The target is a cupin domain-containing protein from Enterobacterales.

Target sequence: MWQDPETGYLRRHVSPGEMPVDLVSVELPANTAVPMPAISYVSRRQLIWVIEGTLTFEAGTSTYEMAAGDCLELGDPADCVFRNKTTQGCRYAVIVLRPA

Starting nanobody, numbered sequentially along the chain: QVQLQESGGGLVQAGGSLRLSCAASGNTFGILNMGWYRQAPGKERELVASILTAGYIFYADSVKGRFTISRDNAKNTVYLQMNSLKPEDTAVYYCAASEFTGLLPSPLLEEEVDYWGQGTQVTVSS

All structures and binding outcomes here are computed predictions, not assay results.

With p.Ser106Trp, the binder is predicted to bind about as strongly as the starting design, which remains the current lead. This CDR3 serine packs against target Trp2 and Arg11 and hydrogen-bonds to the latter. Tryptophan gives up that bond but lies against target Trp2, Tyr9 and Val34, while the neighbouring binder backbone bonds to Arg11, apparently an even trade.

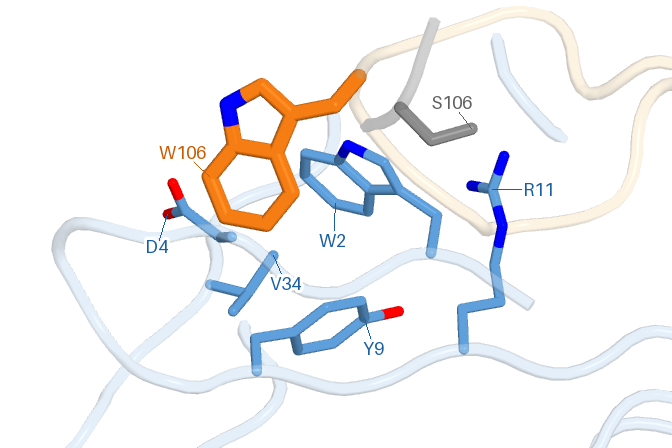
The site of p.Ser106Trp, with the old side chain gray, the new one orange, and target residues including Trp2, Tyr9 and Arg11 blue. In every panel, a dashed line is a polar contact in that particular model; the text goes by what most predictions agree on, which may be fewer bonds.

The p.Glu99Trp + p.Asp114Glu change seems to do little to predicted binding and is not kept. Position 99 trades its salt bridge with target Arg44 for packing against Val42 and Arg44. Meanwhile 114, also in CDR3, switches its salt bridge from target Arg98 to Arg44, which may compensate.

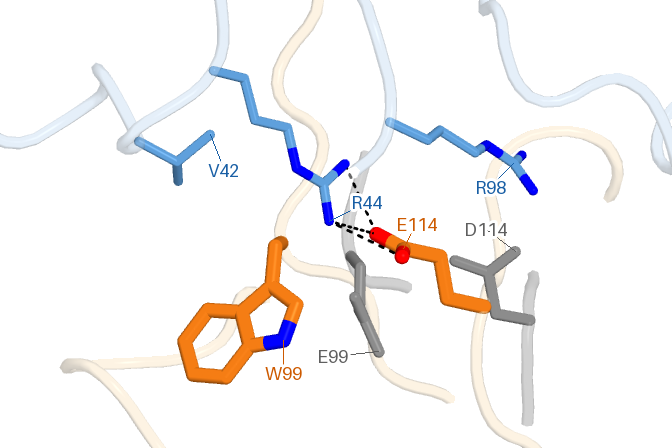
p.Glu99Trp + p.Asp114Glu with target Val42, Arg44 and Arg98.

Next, p.Phe100Pro + p.Leu104Pro outperforms the current lead in the predictions and replaces it. The pose shifts. In CDR3, position 100 gives up packing on target His13, Asp22, Val24 and Val96 for a backbone hydrogen bond with Val42. Pro104 nestles against target Val24, Val26 and Val94, and its backbone bonds to Arg11. Prolines may brace the loop in a suitable shape, though neither is tested alone.

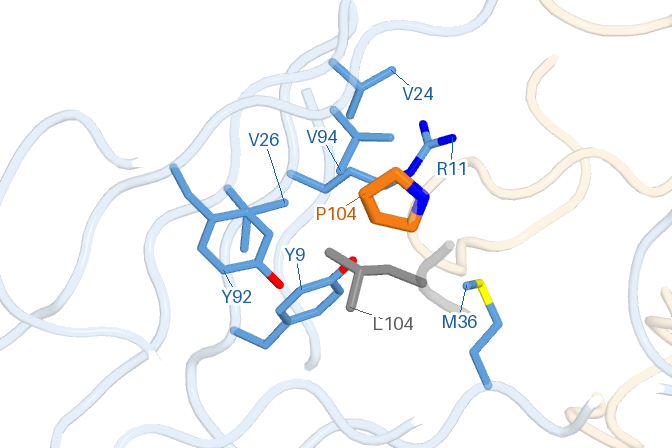
p.Leu104Pro with target Arg11, Val24, Val26 and Val94.

Predicted binding worsens with p.Ala54Glu + p.Leu109Phe, so the pair is dropped. Position 54 in CDR2 only grazes the target with either side chain. In CDR3, Phe109 packs against target Trp2 and Arg11, where leucine merely brushed Arg11, but binder Pro104 loses target Val24 and Val94. The bulkier ring may unseat the loop.

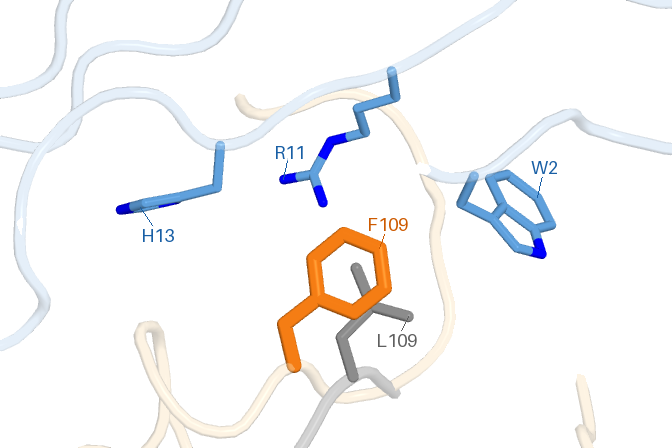
p.Leu109Phe with target Trp2, Arg11 and His13.

With p.Phe29Ile + p.Pro107Tyr, the binder may well bind far less avidly, and the current lead stays. Phe29 in CDR1 had rested on target Val42, and Pro107 in CDR3 on target Trp2. The variant has no reliable modelled pose, so its contacts cannot explain the drop.

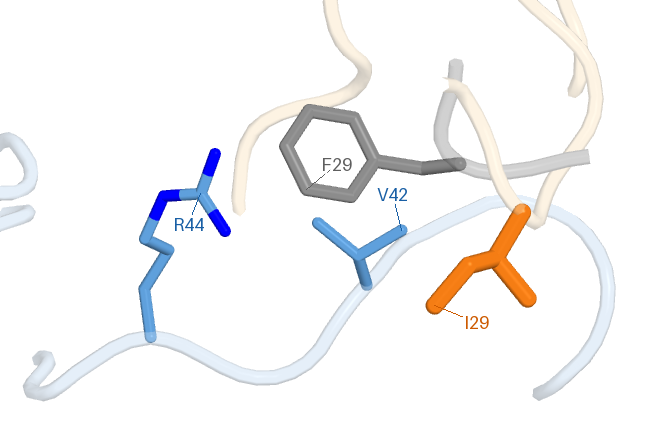
p.Phe29Ile laid onto the earlier design's pose, with target Val42 and Arg44.

If the binder carries p.Phe29Asp + p.Glu112Ser, it is expected to bind less strongly, so neither is kept. Charged Asp29 loses the hydrophobic contact with target Val42. In CDR3, serine is too short and lacks the charge to replace Glu112's salt bridge to target Arg11, and the hydrogen bond to His13 goes too. Either loss could matter.

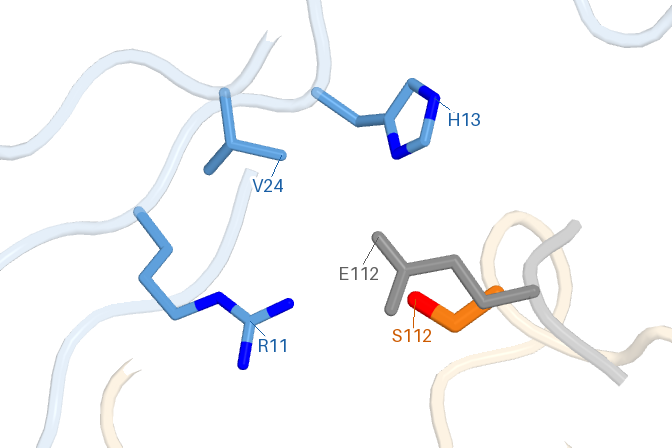
p.Glu112Ser with target Arg11, His13 and Val24.

The p.Phe29Val + p.Ala54Glu change seems to help predicted binding and becomes the current lead. Valine keeps the hydrophobic contact with target Val42, while Glu54 packs against Ile39 and Ser40 in the target's short helix, which alanine scarcely reached. Glu54 also appeared in a weaker pair, so its benefit alone is unproven.

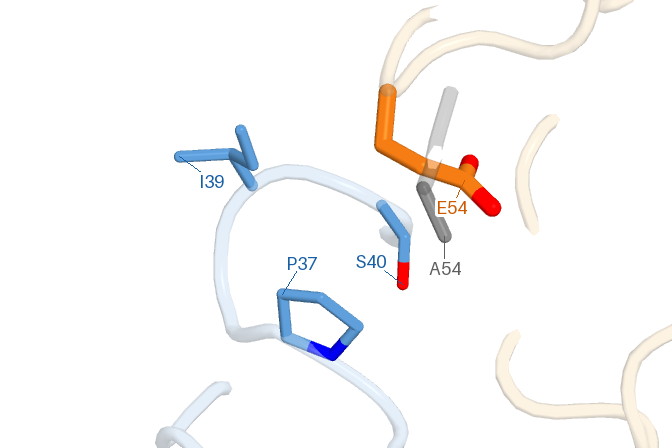
p.Ala54Glu with target Pro37, Ile39 and Ser40.

Against that design, p.Thr101Ala + p.Pro107Phe falls far short in the predictions and is discarded. Thr101 in CDR3 only skimmed target Ser40, Tyr41 and Val96, whereas Pro107 sat on target Trp2. No dependable pose emerges. Both aromatic replacements of Pro107 fare badly, hinting that its compact, rigid ring matters, though each has a partner mutation.

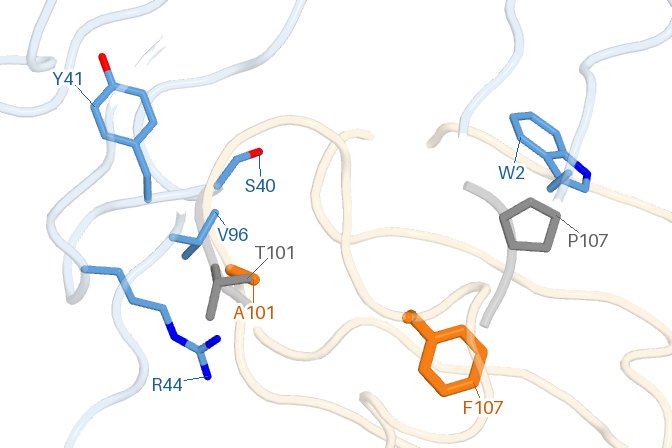
p.Thr101Ala + p.Pro107Phe with target Trp2, Ser40, Tyr41 and Val96.

The computed verdict on p.Glu54Gln + p.Gly102Ser is weaker binding, so it is set aside. Gln54 leaves target Ile39 and Ser40. In CDR3, Ser102 keeps glycine's backbone hydrogen bond to target Gln46 and adds another through its side chain, but binder Leu103 loses target Asp22 and Val96. The extra bond may not repay the lost packing.

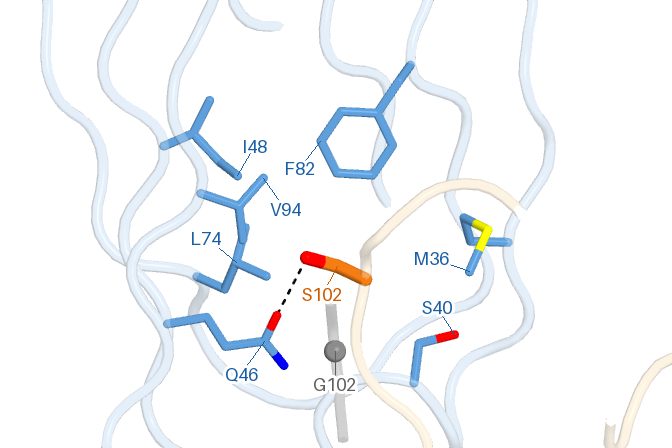
p.Gly102Ser with target Met36, Ser40 and Gln46.

With p.Val29Phe + p.Ser106Pro, the binder is predicted to bind much less avidly, with no trustworthy pose, and the current lead stands. Phe29 was tolerated earlier, so suspicion falls on Pro106. It cannot make serine's hydrogen bond to target Arg11, but Trp106 managed without that, so backbone restriction is a likelier explanation.

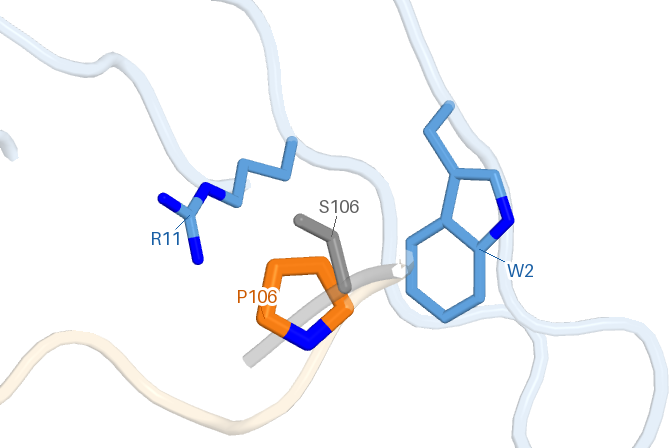
p.Ser106Pro with target Trp2 and Arg11.

If given p.Thr53Asp + p.Pro105Leu, the binder is expected to bind far less strongly, so both are dropped. Position 53 in CDR2 still packs on target Ser40. In CDR3, Leu105 keeps target Val34 and packs on Tyr9, but exchanges proline's backbone bonds to Tyr9 and Arg11 for one to Trp2. Binder Glu99 also loses its salt bridge to target Arg44, suggesting a wider rearrangement.

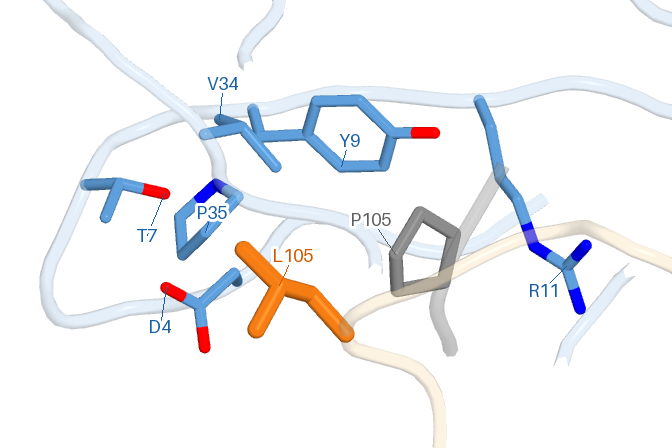
p.Pro105Leu with target Tyr9, Arg11 and Val34.

The p.Pro105Trp + p.Glu112Ala change seems to hurt predicted binding badly and is not kept. Trp105 lies against target Thr7, Val34 and Pro35 without the backbone bonds to Tyr9 and Arg11. Ala112 loses glutamate's hold on target Arg11 and His13. Extra hydrophobic surface apparently cannot replace these polar links, though the mutations' shares are unknown.

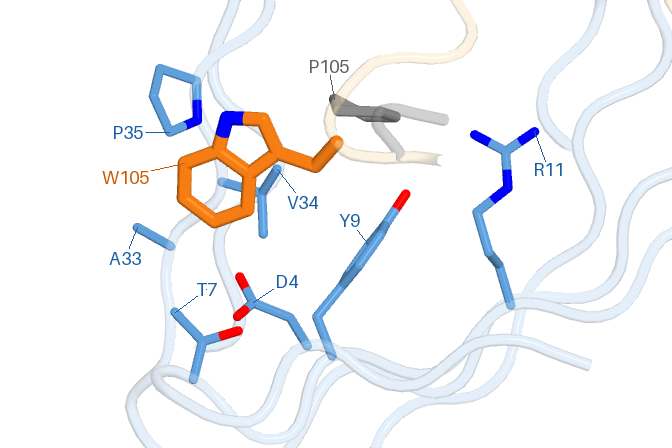
p.Pro105Trp with target Thr7, Arg11, Val34 and Pro35.

Next, p.Val29Tyr + p.Ser106Arg greatly underperforms the current lead in the predictions and is left behind. There is no credible pose to show what replaces the contacts with target Val42, Trp2 and Arg11. Since tryptophan was tolerated at 106, size alone is an unlikely cause. Repulsion from target Arg11 is plausible, but Tyr29 may contribute.

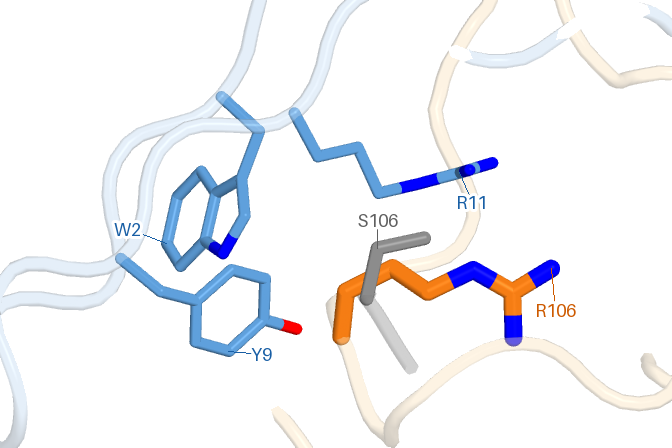
p.Ser106Arg with target Trp2, Tyr9 and Arg11.

Predicted binding worsens sharply with p.Gly102Lys + p.Leu109Tyr, which yields no convincing pose and is also dropped. Gly102 had bonded to target Gln46 through its backbone, and Leu109 had packed on target Trp2. Both replacements are larger and could crowd the CDR3 interface.

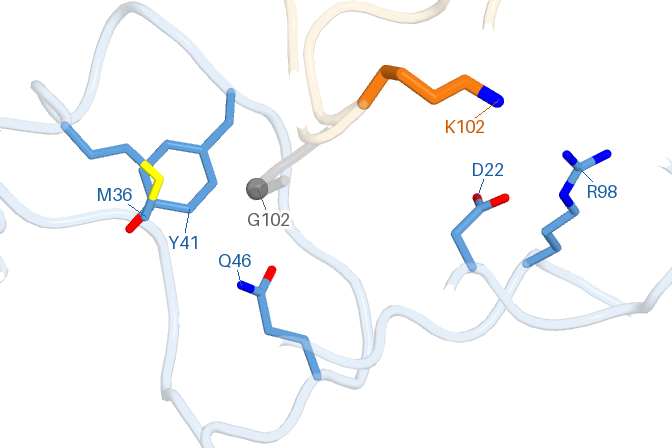
p.Gly102Lys laid onto the earlier design's pose, with target Met36, Tyr41 and Gln46.

With p.Leu109Phe alone, the binder may well bind far less avidly, so leucine stays. Phenylalanine keeps the packing on target Trp2 and adds Arg11, and the contacts offer no explanation for the decline. Still, this isolates the mutation, making it a suspect in its earlier pairing with p.Ala54Glu.

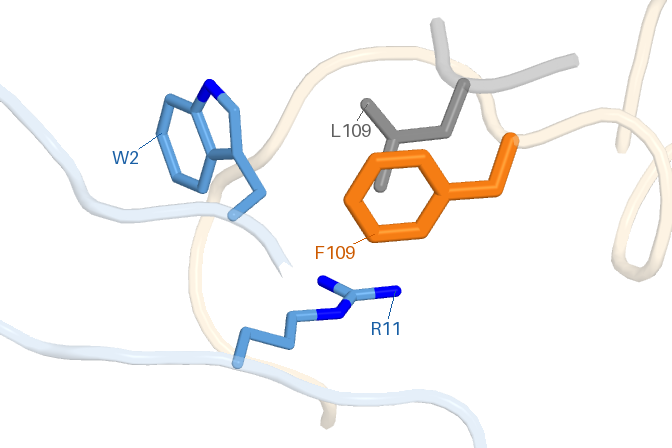
p.Leu109Phe with target Trp2 and Arg11.

If the binder carries p.Gly55Lys, it is predicted to bind more strongly, and this becomes the current lead. Neither residue at this CDR2 position touches the target consistently, so the effect is presumably indirect, perhaps through reduced loop flexibility. The pose shifts: binder Ile31 and Leu52 now pack on target Ile39, and binder Tyr56 on target Pro37. Binder Val29, Thr53 and Glu54 lose their packing on target Val42 and Ser40.

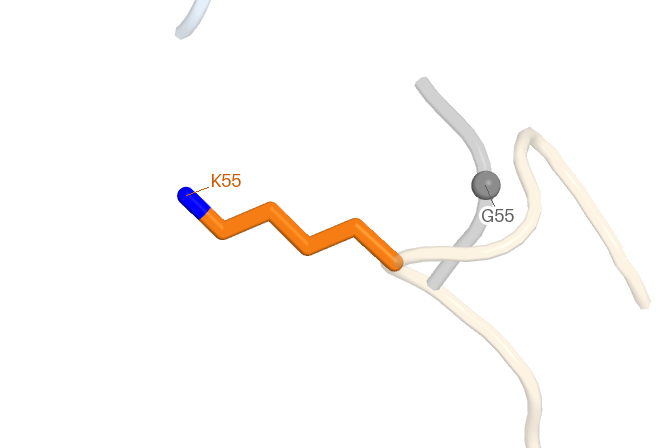
p.Gly55Lys with the old binder laid onto the new pose and no target residue close enough to draw.

The best design overall is p.Phe29Val + p.Ala54Glu + p.Gly55Lys + p.Phe100Pro + p.Leu104Pro. It is predicted to bind far better than the start, with a confidently modelled interface.

Final sequence: QVQLQESGGGLVQAGGSLRLSCAASGNTVGILNMGWYRQAPGKERELVASILTEKYIFYADSVKGRFTISRDNAKNTVYLQMNSLKPEDTAVYYCAASEPTGLPPSPLLEEEVDYWGQGTQVTVSS

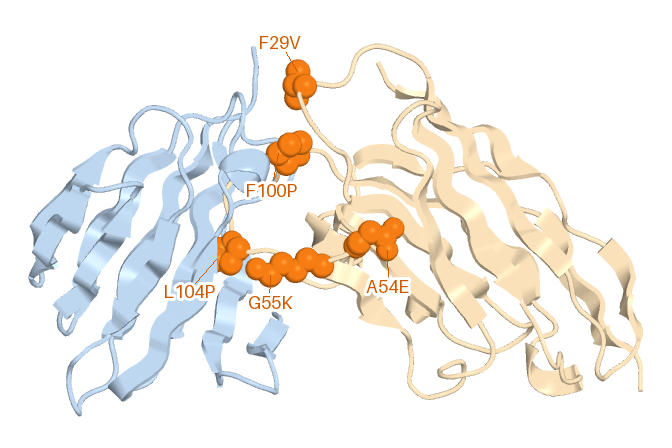
The whole final complex, with the target pale blue, the binder pale orange and side chains that differ from the start as orange spheres.

For this target, the predictions favor a proline-rich CDR3 with compact hydrophobic side chains. Binder Leu103 covers target Val24 and Val94, Pro104 meets Tyr9, Val34, Met36 and Phe82, and Pro105 rests on Pro37. Target Trp2 is best served by binder Ser106, Pro107 and Leu109.

The favored polar links are binder Glu112 to target Arg11 and His13, Ser106 to Arg11, and Glu111 to the backbone of Met1. Binder Pro100 and Gly102 add backbone bonds to target Arg44 and Gln46, respectively. Outside CDR3, hydrophobic side chains at binder 31, 52 and 56 cover target Ile39 and Pro37, with Lys55 seemingly helping indirectly.

The clearest thing to avoid is phenylalanine at binder 109. On the weaker evidence of paired mutations, the predictions also disfavor enlarging Gly102, bulky replacements for Pro105 or Pro107, proline or arginine at 106, and removing the acid at 112.